# Redesigning an antibody against a fungal protein, swap by swap

The target is a ribosomal protein/NADH dehydrogenase domain-containing protein from the Sordariomyceta fungi, and the binder is an antibody Fv.

Target sequence: MSGKYAFTKALKEVRFLFCQTGEHSAATRSFVARAYPTMKKNNPQTPILLREAAGTLPKVYARYEFGVEKSQSLEGLSDKQIEDTVTTLVKNGA

Starting design: VH: EVQLVESGGGLVQPGGSLRLSCATSGYTFTDYYLHWMRQAPGKGLEWVAGIYPDDGKTSHNQRFMDRFTISVDKSTSTAYMQMNSLRAEDTAVYYCARPDSGEWYELGDYKIVWGQGTLVTVSS VL: DIQMTQSPSSLSASVGDRVTITCRASQDIIGLLNWYQQKPGKAPKLLIYYASILPSGVPSRFSGSGSGTDYTLTISSLQPEDFATYYCQQTLKTPYTFGQGTKVEIK

Predicted starting complex, target first:
């Protein structure tokens, strides 16, 4: 249960939105590349979804129980800042 | 089912032109990037160009950009590559490919759909 | 342009062998690398996405690793159907360049 990216039980899904080709999204794409295996291993029942759309600035969404949803822009964030932002959403809940 | 079918390849003389087509089906054409790759006989793969059909914005490998132009027809869900001033070294199988994008997907289910390819032969 | 260099250009191995193919980028590509398998007369098939992620349907004997400029595809126990050419491709920025390929032949 505990470990890197152990999701709160209230979390129902995580979604990443970004641009496949834009430099703004390179850090987010890199984060997803390195973190996804651990996230999925530690939370096999929680959907981790991606959508790539042209010109889209990077953003993360968390949907929790009772229909609560939060989102955060990832634009301009470093790899560490992206990790901290995502960790807050997936571990600390709504 | 997602399908991409290339056509328009054939034999052409040096200096000639061809227009390749990539007919798509089974998905929302405007929501996904579409890319062209090529492979000369016995050689490796090379990325040629990409397009986002919704806004028509393109990216090009600079090696080809003054001779090859890509476009789309949204009404028929078809991408095109116009190849002008063809040279012997342009002899290759040309592929179109659509990486996952546009819709929400789980990363472990990521797919790239390739067409079967169409052969272009530039020879006297 | 980011140059991608594969090693070796070709190899021969026996069924059951562990096979390792390397791919080096001319600059840091931050894990944005795909591996493809291509059999004669066929379009390439995606094996590895984002350096290390196996799409569903790809046999678990395939794995990818690496970071920065150095990346590796490993086949843990070579099977007869793994006779093919393998390519890496960086997806950080255009032109999305490929390695020159590694041909794997079964002894």
């Amino acid at each position: 249960m505990s470990g890197k990216y152990a999701f709160t039980k209230a979390l129902k899904e995580v979604r990443f939105l970004f641009c496949q080709t834009g430099e703004h999204s390179a850090a987010t794409r890199s984060f997803v590349a390195r973190a996804y295996p651990t996230m999925k291993k530690n939370n096999p029942q929680t959907p981790i979804l991606l959508r790539e759309a042209a010109g889209t600035l990077p953003k993360v969404y968390a949907r929790y129980e009772f229909g609560v949803e939060k989102s955060q822009s990832l634009e301009g964030l470093s790899d560490k800042q992206i990790e901290d932002t995502v960790t807050t959403l997936v571990k600390n809940g709504a | 089912e997602v399908q991409l079918v290339e056509s328009g390849g054939g034999l052409v003389q040096p200096g000639g032109s061809l227009r390749l087509s990539c007919a798509t089906s089974g998905y929302t054409f405007t929501d996904y990037y579409l890319h062209w790759m090529r492979q000369a006989p016995g050689k490796g793969l090379e990325w040629v160009a990409g397009i986002y059909p919704d806004d028509g914005k393109t990216s090009h490998n600079q090696r080809f950009m003054d001779r090859f132009t890509i476009s789309v027809d949204k009404s028929t869900s078809t991408a095109y590559m116009q190849m002008n001033s063809l040279r012997a070294e342009d002899t290759a199988v040309y592929y179109c490919a659509r990486p996952d994008s546009g819709e929400w997907y789980e990363l472990g289910d990521y797919k790239i759909v390739w067409g079967q390819g169409t052969l272009v032969t530039v020879s006297s | 342009d980011i140059q991608m260099t594969q090693s070796p250009s070709s190899l021969s191995a026996s069924v059951g062998d562990r096979v390792t193919i390397t791919c080096r980028a001319s600059q840091d590509i931050i894990g944005l690398l795909n591996w493809y398998q291509q059999k004669p007369g066929k379009a390439p098939k995606l094996l590895i996405y984002y350096a290390s992620i196996l799409p569903s349907g790809v046999p678990s004997r395939f794995s990818g690793s690496g970071s920065g400029t150095d990346y590796t595809l490993t086949i843990s126990s070579l099977q007869p159907e793994d006779f093919a050419t393998y390519y890496c491709q960086q997806t950080l920025k255009t032109p999305y360049t490929f390695g020159q390929g590694t041909k794997v032949e079964i002894k």

The site spans a helix on the target, including Arg29, Tyr36 and Lys40, a sheet that includes Ile48 through Glu52, and nearby loops. Binder residues carry H: or L: for the heavy or light chain, while target residues have no prefix. Numbering runs sequentially along each chain.

Every structure and outcome here is a computed prediction, not a lab measurement. Each variant is built from and compared with the working design, the best so far.

## H:Glu106Asp

What does H:Glu106Asp do to the predicted interaction? Nothing notable, so the working design stays.

In CDR-H3, glutamate forms a salt bridge with Lys40 and hydrogen bonds with Tyr36 and the Ile48 backbone. The shorter aspartate gives up only the Ile48 bond, which appears dispensable.

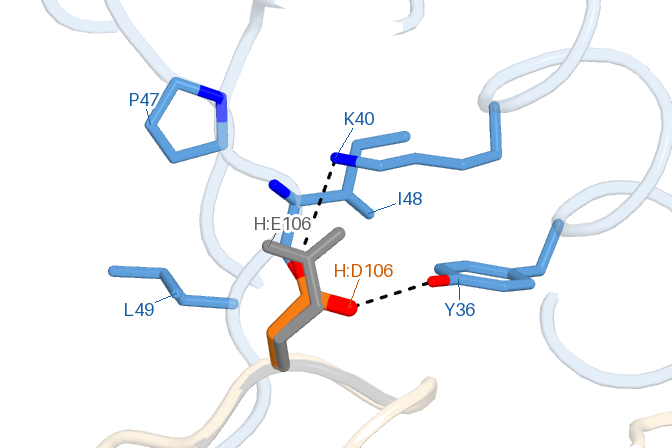
H:Glu106Asp, with the old side chain in gray, the new one in orange, and target residues including Tyr36, Lys40 and Ile48 in blue. The close-ups each come from a single predicted structure, whose polar contacts are dashed; some don't hold up in repeat predictions, and the text doesn't count them.

## H:Gly102Leu

Is predicted binding worse or better with H:Gly102Leu? Far worse.

This CDR-H3 glycine hydrogen-bonds through its backbone to Arg51 and Glu52. The leucine variant cannot be placed reliably on the target, perhaps because so close an approach leaves little room for a side chain.

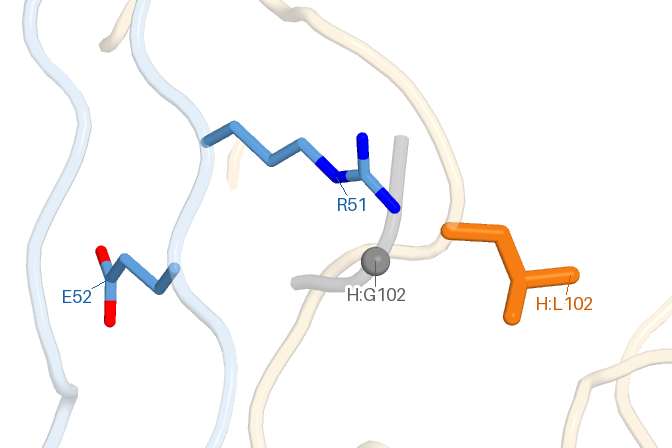
H:Gly102Leu beside target Arg51 and Glu52.

## H:Gly102Lys

Does H:Gly102Lys make a poorer binder than the working design? Yes, it is predicted to bind worse.

The Arg51 bond survives, but the Glu52 bond goes, and L:Ile53 loses contact with Tyr36. Lysine also brings a positive charge close to Arg51, probably adding repulsion to the cost of replacing glycine.

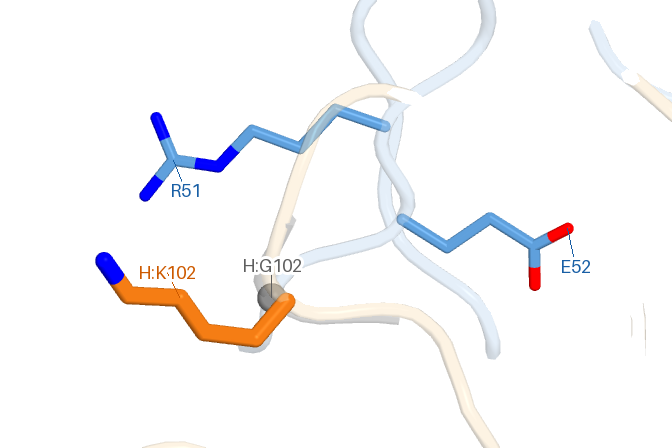
H:Gly102Lys beside target Arg51 and Glu52.

## H:Glu106Val and L:Leu32Glu

Does the variant with H:Glu106Val and L:Leu32Glu bind more tightly? No, far less tightly, according to the prediction.

Valine removes the acid that pairs with Lys40, while glutamate replaces a CDR-L1 leucine resting against Arg29. No reliable complex emerges, and neither swap can be blamed individually.

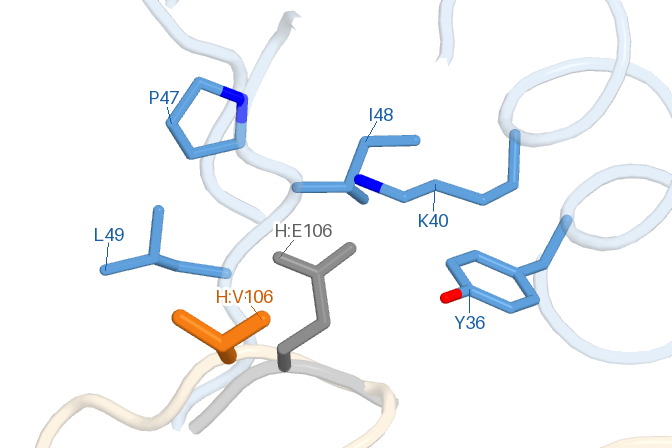
H:Glu106Val near target Tyr36, Lys40 and Ile48.

## H:Tyr33His and L:Ile53Arg

What do H:Tyr33His and L:Ile53Arg do to the modelled interaction? They loosen it greatly.

The CDR-H1 tyrosine lies against Gln20, Thr21 and Ala54 and hydrogen-bonds to Thr21, while the CDR-L2 isoleucine meets Tyr36. With both replaced, the antibody's placement is uncertain, so contacts cannot tell us the cause.

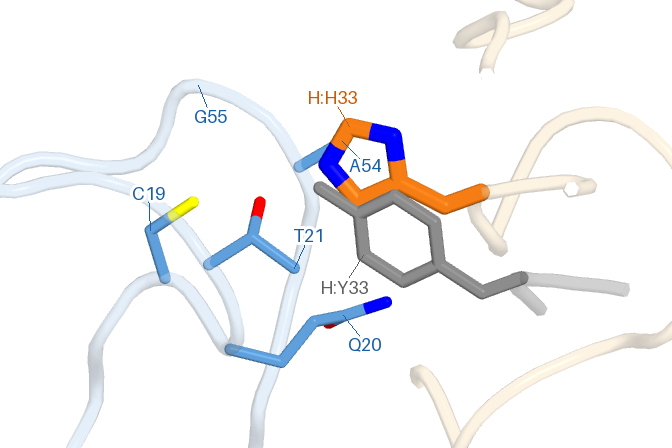
H:Tyr33His near target Gln20, Thr21 and Ala54.

## H:Tyr33Gln

Is computed binding worse or better with H:Tyr33Gln? Neither; it is about the same, and tyrosine stays.

Glutamine trades the ring's packing and Thr21 bond for a hydrogen bond to Gln20. A polar side chain long enough to reach this loop can apparently compensate.

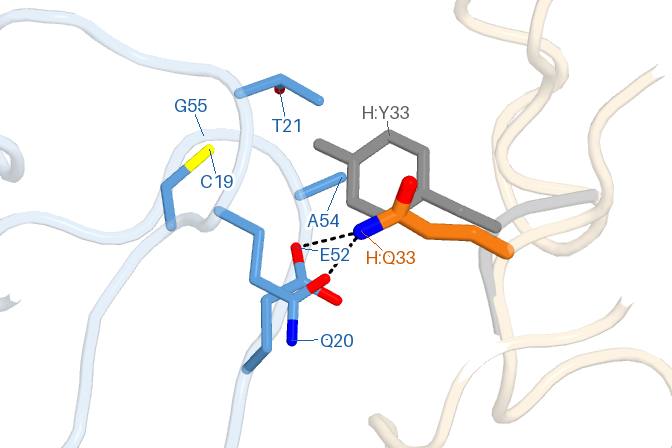
H:Tyr33Gln near target Gln20, Thr21 and Ala54.

## H:Tyr105Gly

Is the antibody a worse binder after H:Tyr105Gly? Yes, predicted binding weakens.

This CDR-H3 position keeps its backbone bond to Leu50 but loses the ring's packing there and the hydrogen bond to Glu52. The backbone bond with Glu52 also shifts from H:Gly102 to H:Ser101. Backbone pairing alone seems unable to replace the side chain.

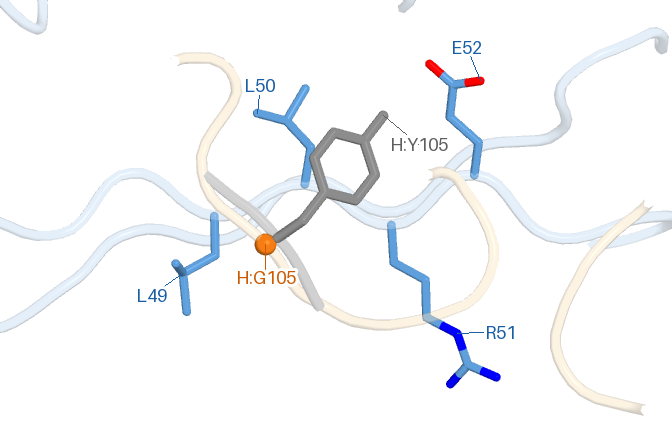
H:Tyr105Gly alongside target Leu50 and Glu52.

## L:Leu92Lys

Is the L:Leu92Lys variant expected to bind more tightly than the working design? No, less tightly.

The CDR-L3 leucine only grazes Ala26 and Arg29, whereas lysine gains a backbone hydrogen bond to Arg29. That gain does not explain the decline, though a nonpolar side chain may suit this spot better.

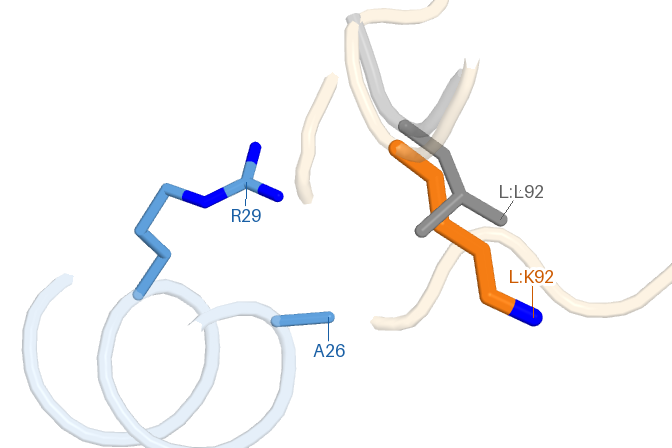
L:Leu92Lys beside target Ala26 and Arg29.

## H:Tyr33Asp

How does H:Tyr33Asp affect the predicted interaction? It loosens it.

Aspartate loses tyrosine's hold on Gln20, Thr21 and Ala54 and merely brushes Gln20. Shorter than glutamine and charged, it makes no replacement hydrogen bond, which may explain their different results.

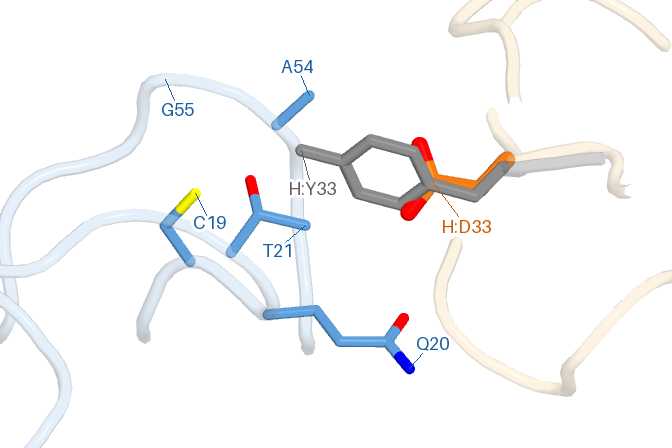
H:Tyr33Asp near target Gln20, Thr21 and Ala54.

## L:Tyr50Trp

Is modelled binding worse or better with L:Tyr50Trp? Essentially unchanged, so the swap is left behind.

The CDR-L2 tyrosine sits against Val32 and Ala33. Tryptophan also reaches Phe18, Arg29 and Leu50, and L:Ile53 picks up Pro37. A broader footprint does not automatically improve a design.

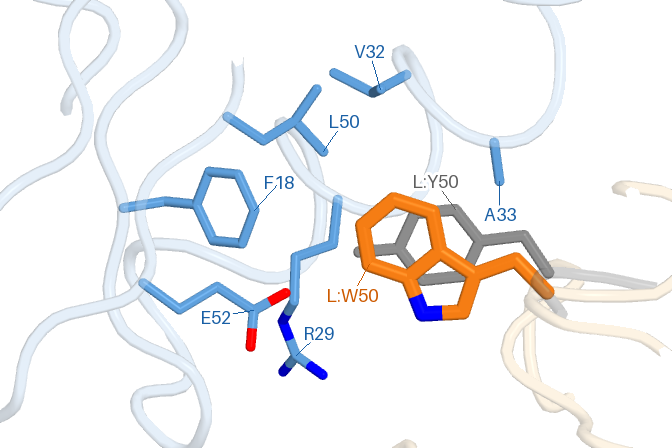
L:Tyr50Trp among target Phe18, Arg29, Val32, Ala33 and Leu50.

## L:Leu92Gln

Does L:Leu92Gln make a worse binder? Yes, it is predicted to bind less well.

Like lysine, glutamine replaces leucine's glancing contact with a backbone bond to Arg29. Here L:Thr91 loses its own bond to Arg29, and the Glu52 backbone bond moves from H:Gly102 to H:Ser101. Both polar replacements fare worse, suggesting that leucine contributes something its contacts do not reveal.

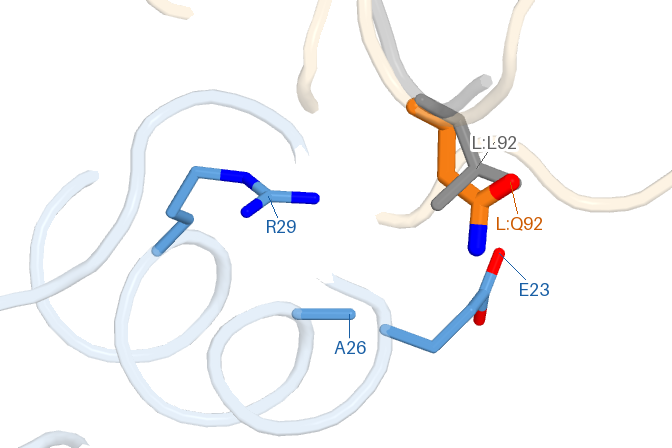
L:Leu92Gln near target Glu23, Ala26 and Arg29.

## H:Leu107Val

Does the H:Leu107Val variant bind more tightly? Yes, it is predicted to, and it becomes the working design.

Valine keeps this CDR-H3 leucine's contacts with Tyr36 and Leu50, adds Val32 and Ile48, and forms a backbone-to-backbone hydrogen bond with Ile48. Compact and beta-branched, valine favors an extended backbone, which may help the loop settle along the target's strand.

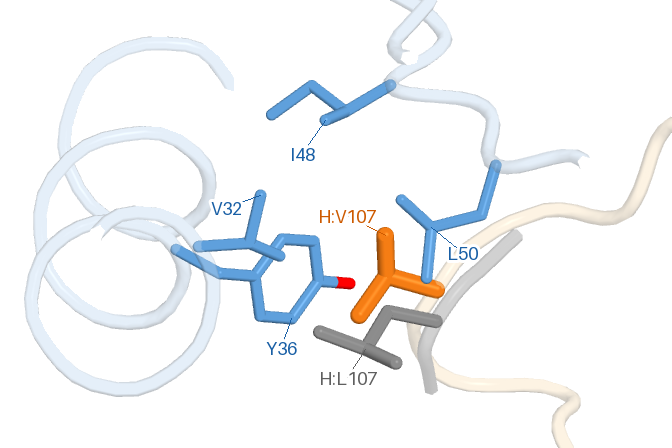
H:Leu107Val among target Val32, Tyr36, Ile48 and Leu50.

## H:Glu103Gly

What does H:Glu103Gly do to the computed interaction? It weakens it.

Either residue only skims the strand around Leu50 and Arg51, but contacts shift elsewhere. H:Tyr33 loses its packing against Thr21, H:Tyr52 against Ala54, and H:Trp104 against Leu17. In return, H:Tyr33 bonds to Ala54, L:Leu92 bonds to Arg29, and H:Tyr105 leans on Glu52. Glycine may make CDR-H3 too flexible here.

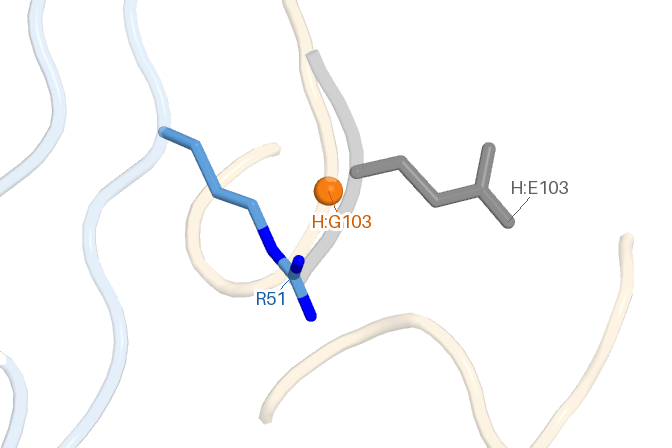
H:Glu103Gly beside target Arg51.

## H:Ser101Gly and H:Gly108Glu

Is predicted binding worse or better with H:Ser101Gly and H:Gly108Glu? Far better, and both CDR-H3 swaps join the working design.

Where serine rests against Glu52, glycine bonds to it backbone to backbone. H:Glu108 hydrogen-bonds to Tyr36 through its side chain, replacing glycine's backbone bond, while H:Glu106 loses its bonds to Tyr36, Lys40 and Ile48. The loop may sit more comfortably this way, but neither swap can take the credit alone.

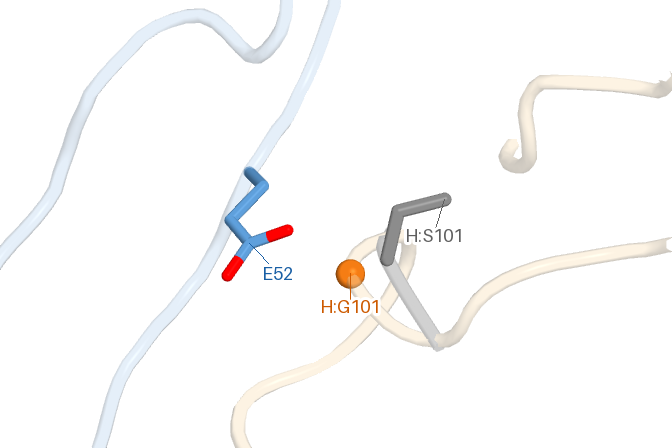
H:Ser101Gly beside target Glu52.

## L:Tyr96Trp

Is the antibody a worse binder after L:Tyr96Trp? No, it is expected to bind about the same, and tyrosine stays.

The larger ring turns a faint CDR-L3 contact with Gln20 and Thr21 into close packing, but H:Tyr33 stops packing against Thr21. Gain and loss may cancel.

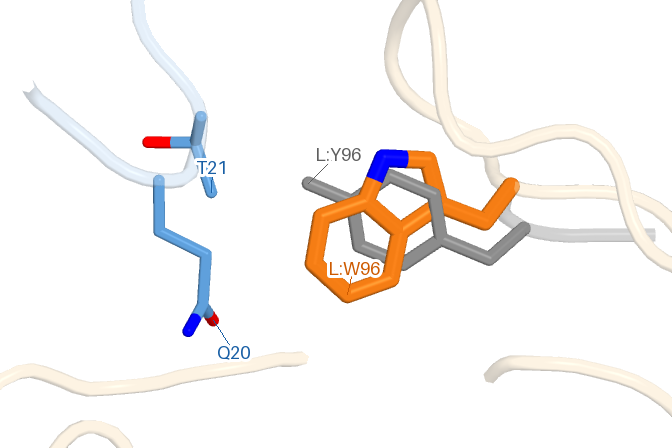
L:Tyr96Trp beside target Gln20 and Thr21.

## H:Glu106Lys

Is the H:Glu106Lys variant predicted to bind more tightly than the working design? Yes, more tightly, and the swap is kept.

By now, glutamate makes only light contact with Pro47, Ile48 and Leu49, and lysine does the same, so these contacts leave the gain unexplained. One possibility is better charge balance in an acidic loop that now includes H:Glu108.

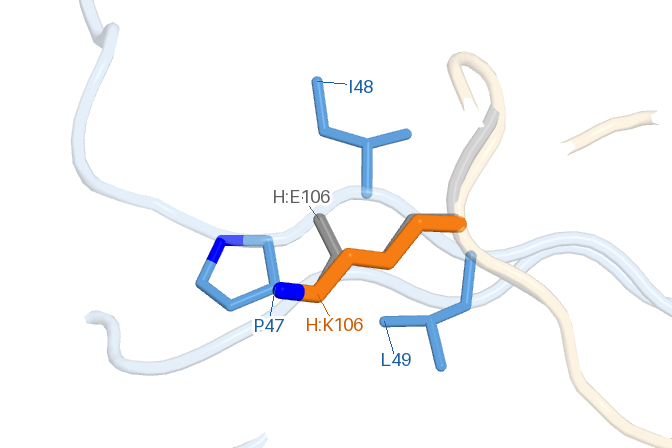
H:Glu106Lys near target Pro47, Ile48 and Leu49.

## The final design

The best design combines H:Ser101Gly, H:Glu106Lys, H:Leu107Val and H:Gly108Glu, all in CDR-H3.

Final sequence: VH: EVQLVESGGGLVQPGGSLRLSCATSGYTFTDYYLHWMRQAPGKGLEWVAGIYPDDGKTSHNQRFMDRFTISVDKSTSTAYMQMNSLRAEDTAVYYCARPDGGEWYKVEDYKIVWGQGTLVTVSS VL: DIQMTQSPSSLSASVGDRVTITCRASQDIIGLLNWYQQKPGKAPKLLIYYASILPSGVPSRFSGSGSGTDYTLTISSLQPEDFATYYCQQTLKTPYTFGQGTKVEIK

It is predicted to bind far better than the start. In its confidently modelled interface, H:Glu108 holds the Lys40 salt bridge originally made by H:Glu106.

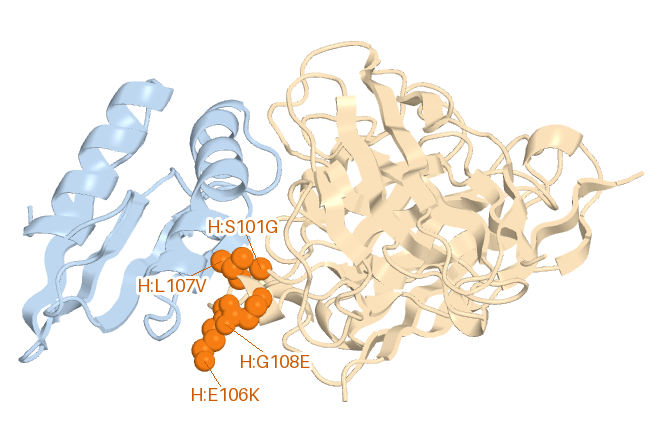
The final complex, with the target in pale blue, the binder in pale orange, and side chains that differ from the start as orange spheres.

## What this target wants

The predictions favor a CDR-H3 whose backbone pairs with the target's Ile48 to Glu52 strand. That means glycine at H:102, tyrosine at H:105 against Leu50 and Glu52, and a compact valine at H:107 between strand and helix. Glycine at H:101 and glutamate at H:108 help when introduced together. With those present, lysine beats glutamate at H:106, and H:Glu108 supplies the acid for Tyr36 and Lys40. H:Trp104 spreads across the sheet, though no variant tests it.

Around this core, H:33 suits tyrosine or glutamine, both able to engage the Gln20 loop. The light chain covers the helix with the largely nonpolar L:Ile30, L:Leu32, L:Tyr50 and L:Ile53, and enlarging L:50 or L:96 to tryptophan brings no clear benefit.

The predictions argue against bulky residues at H:102, glycine at H:103 or H:105, aspartate at H:33, and lysine or glutamine at L:92. They also disfavor pairing H:Glu106Val with L:Leu32Glu, or H:Tyr33His with L:Ile53Arg.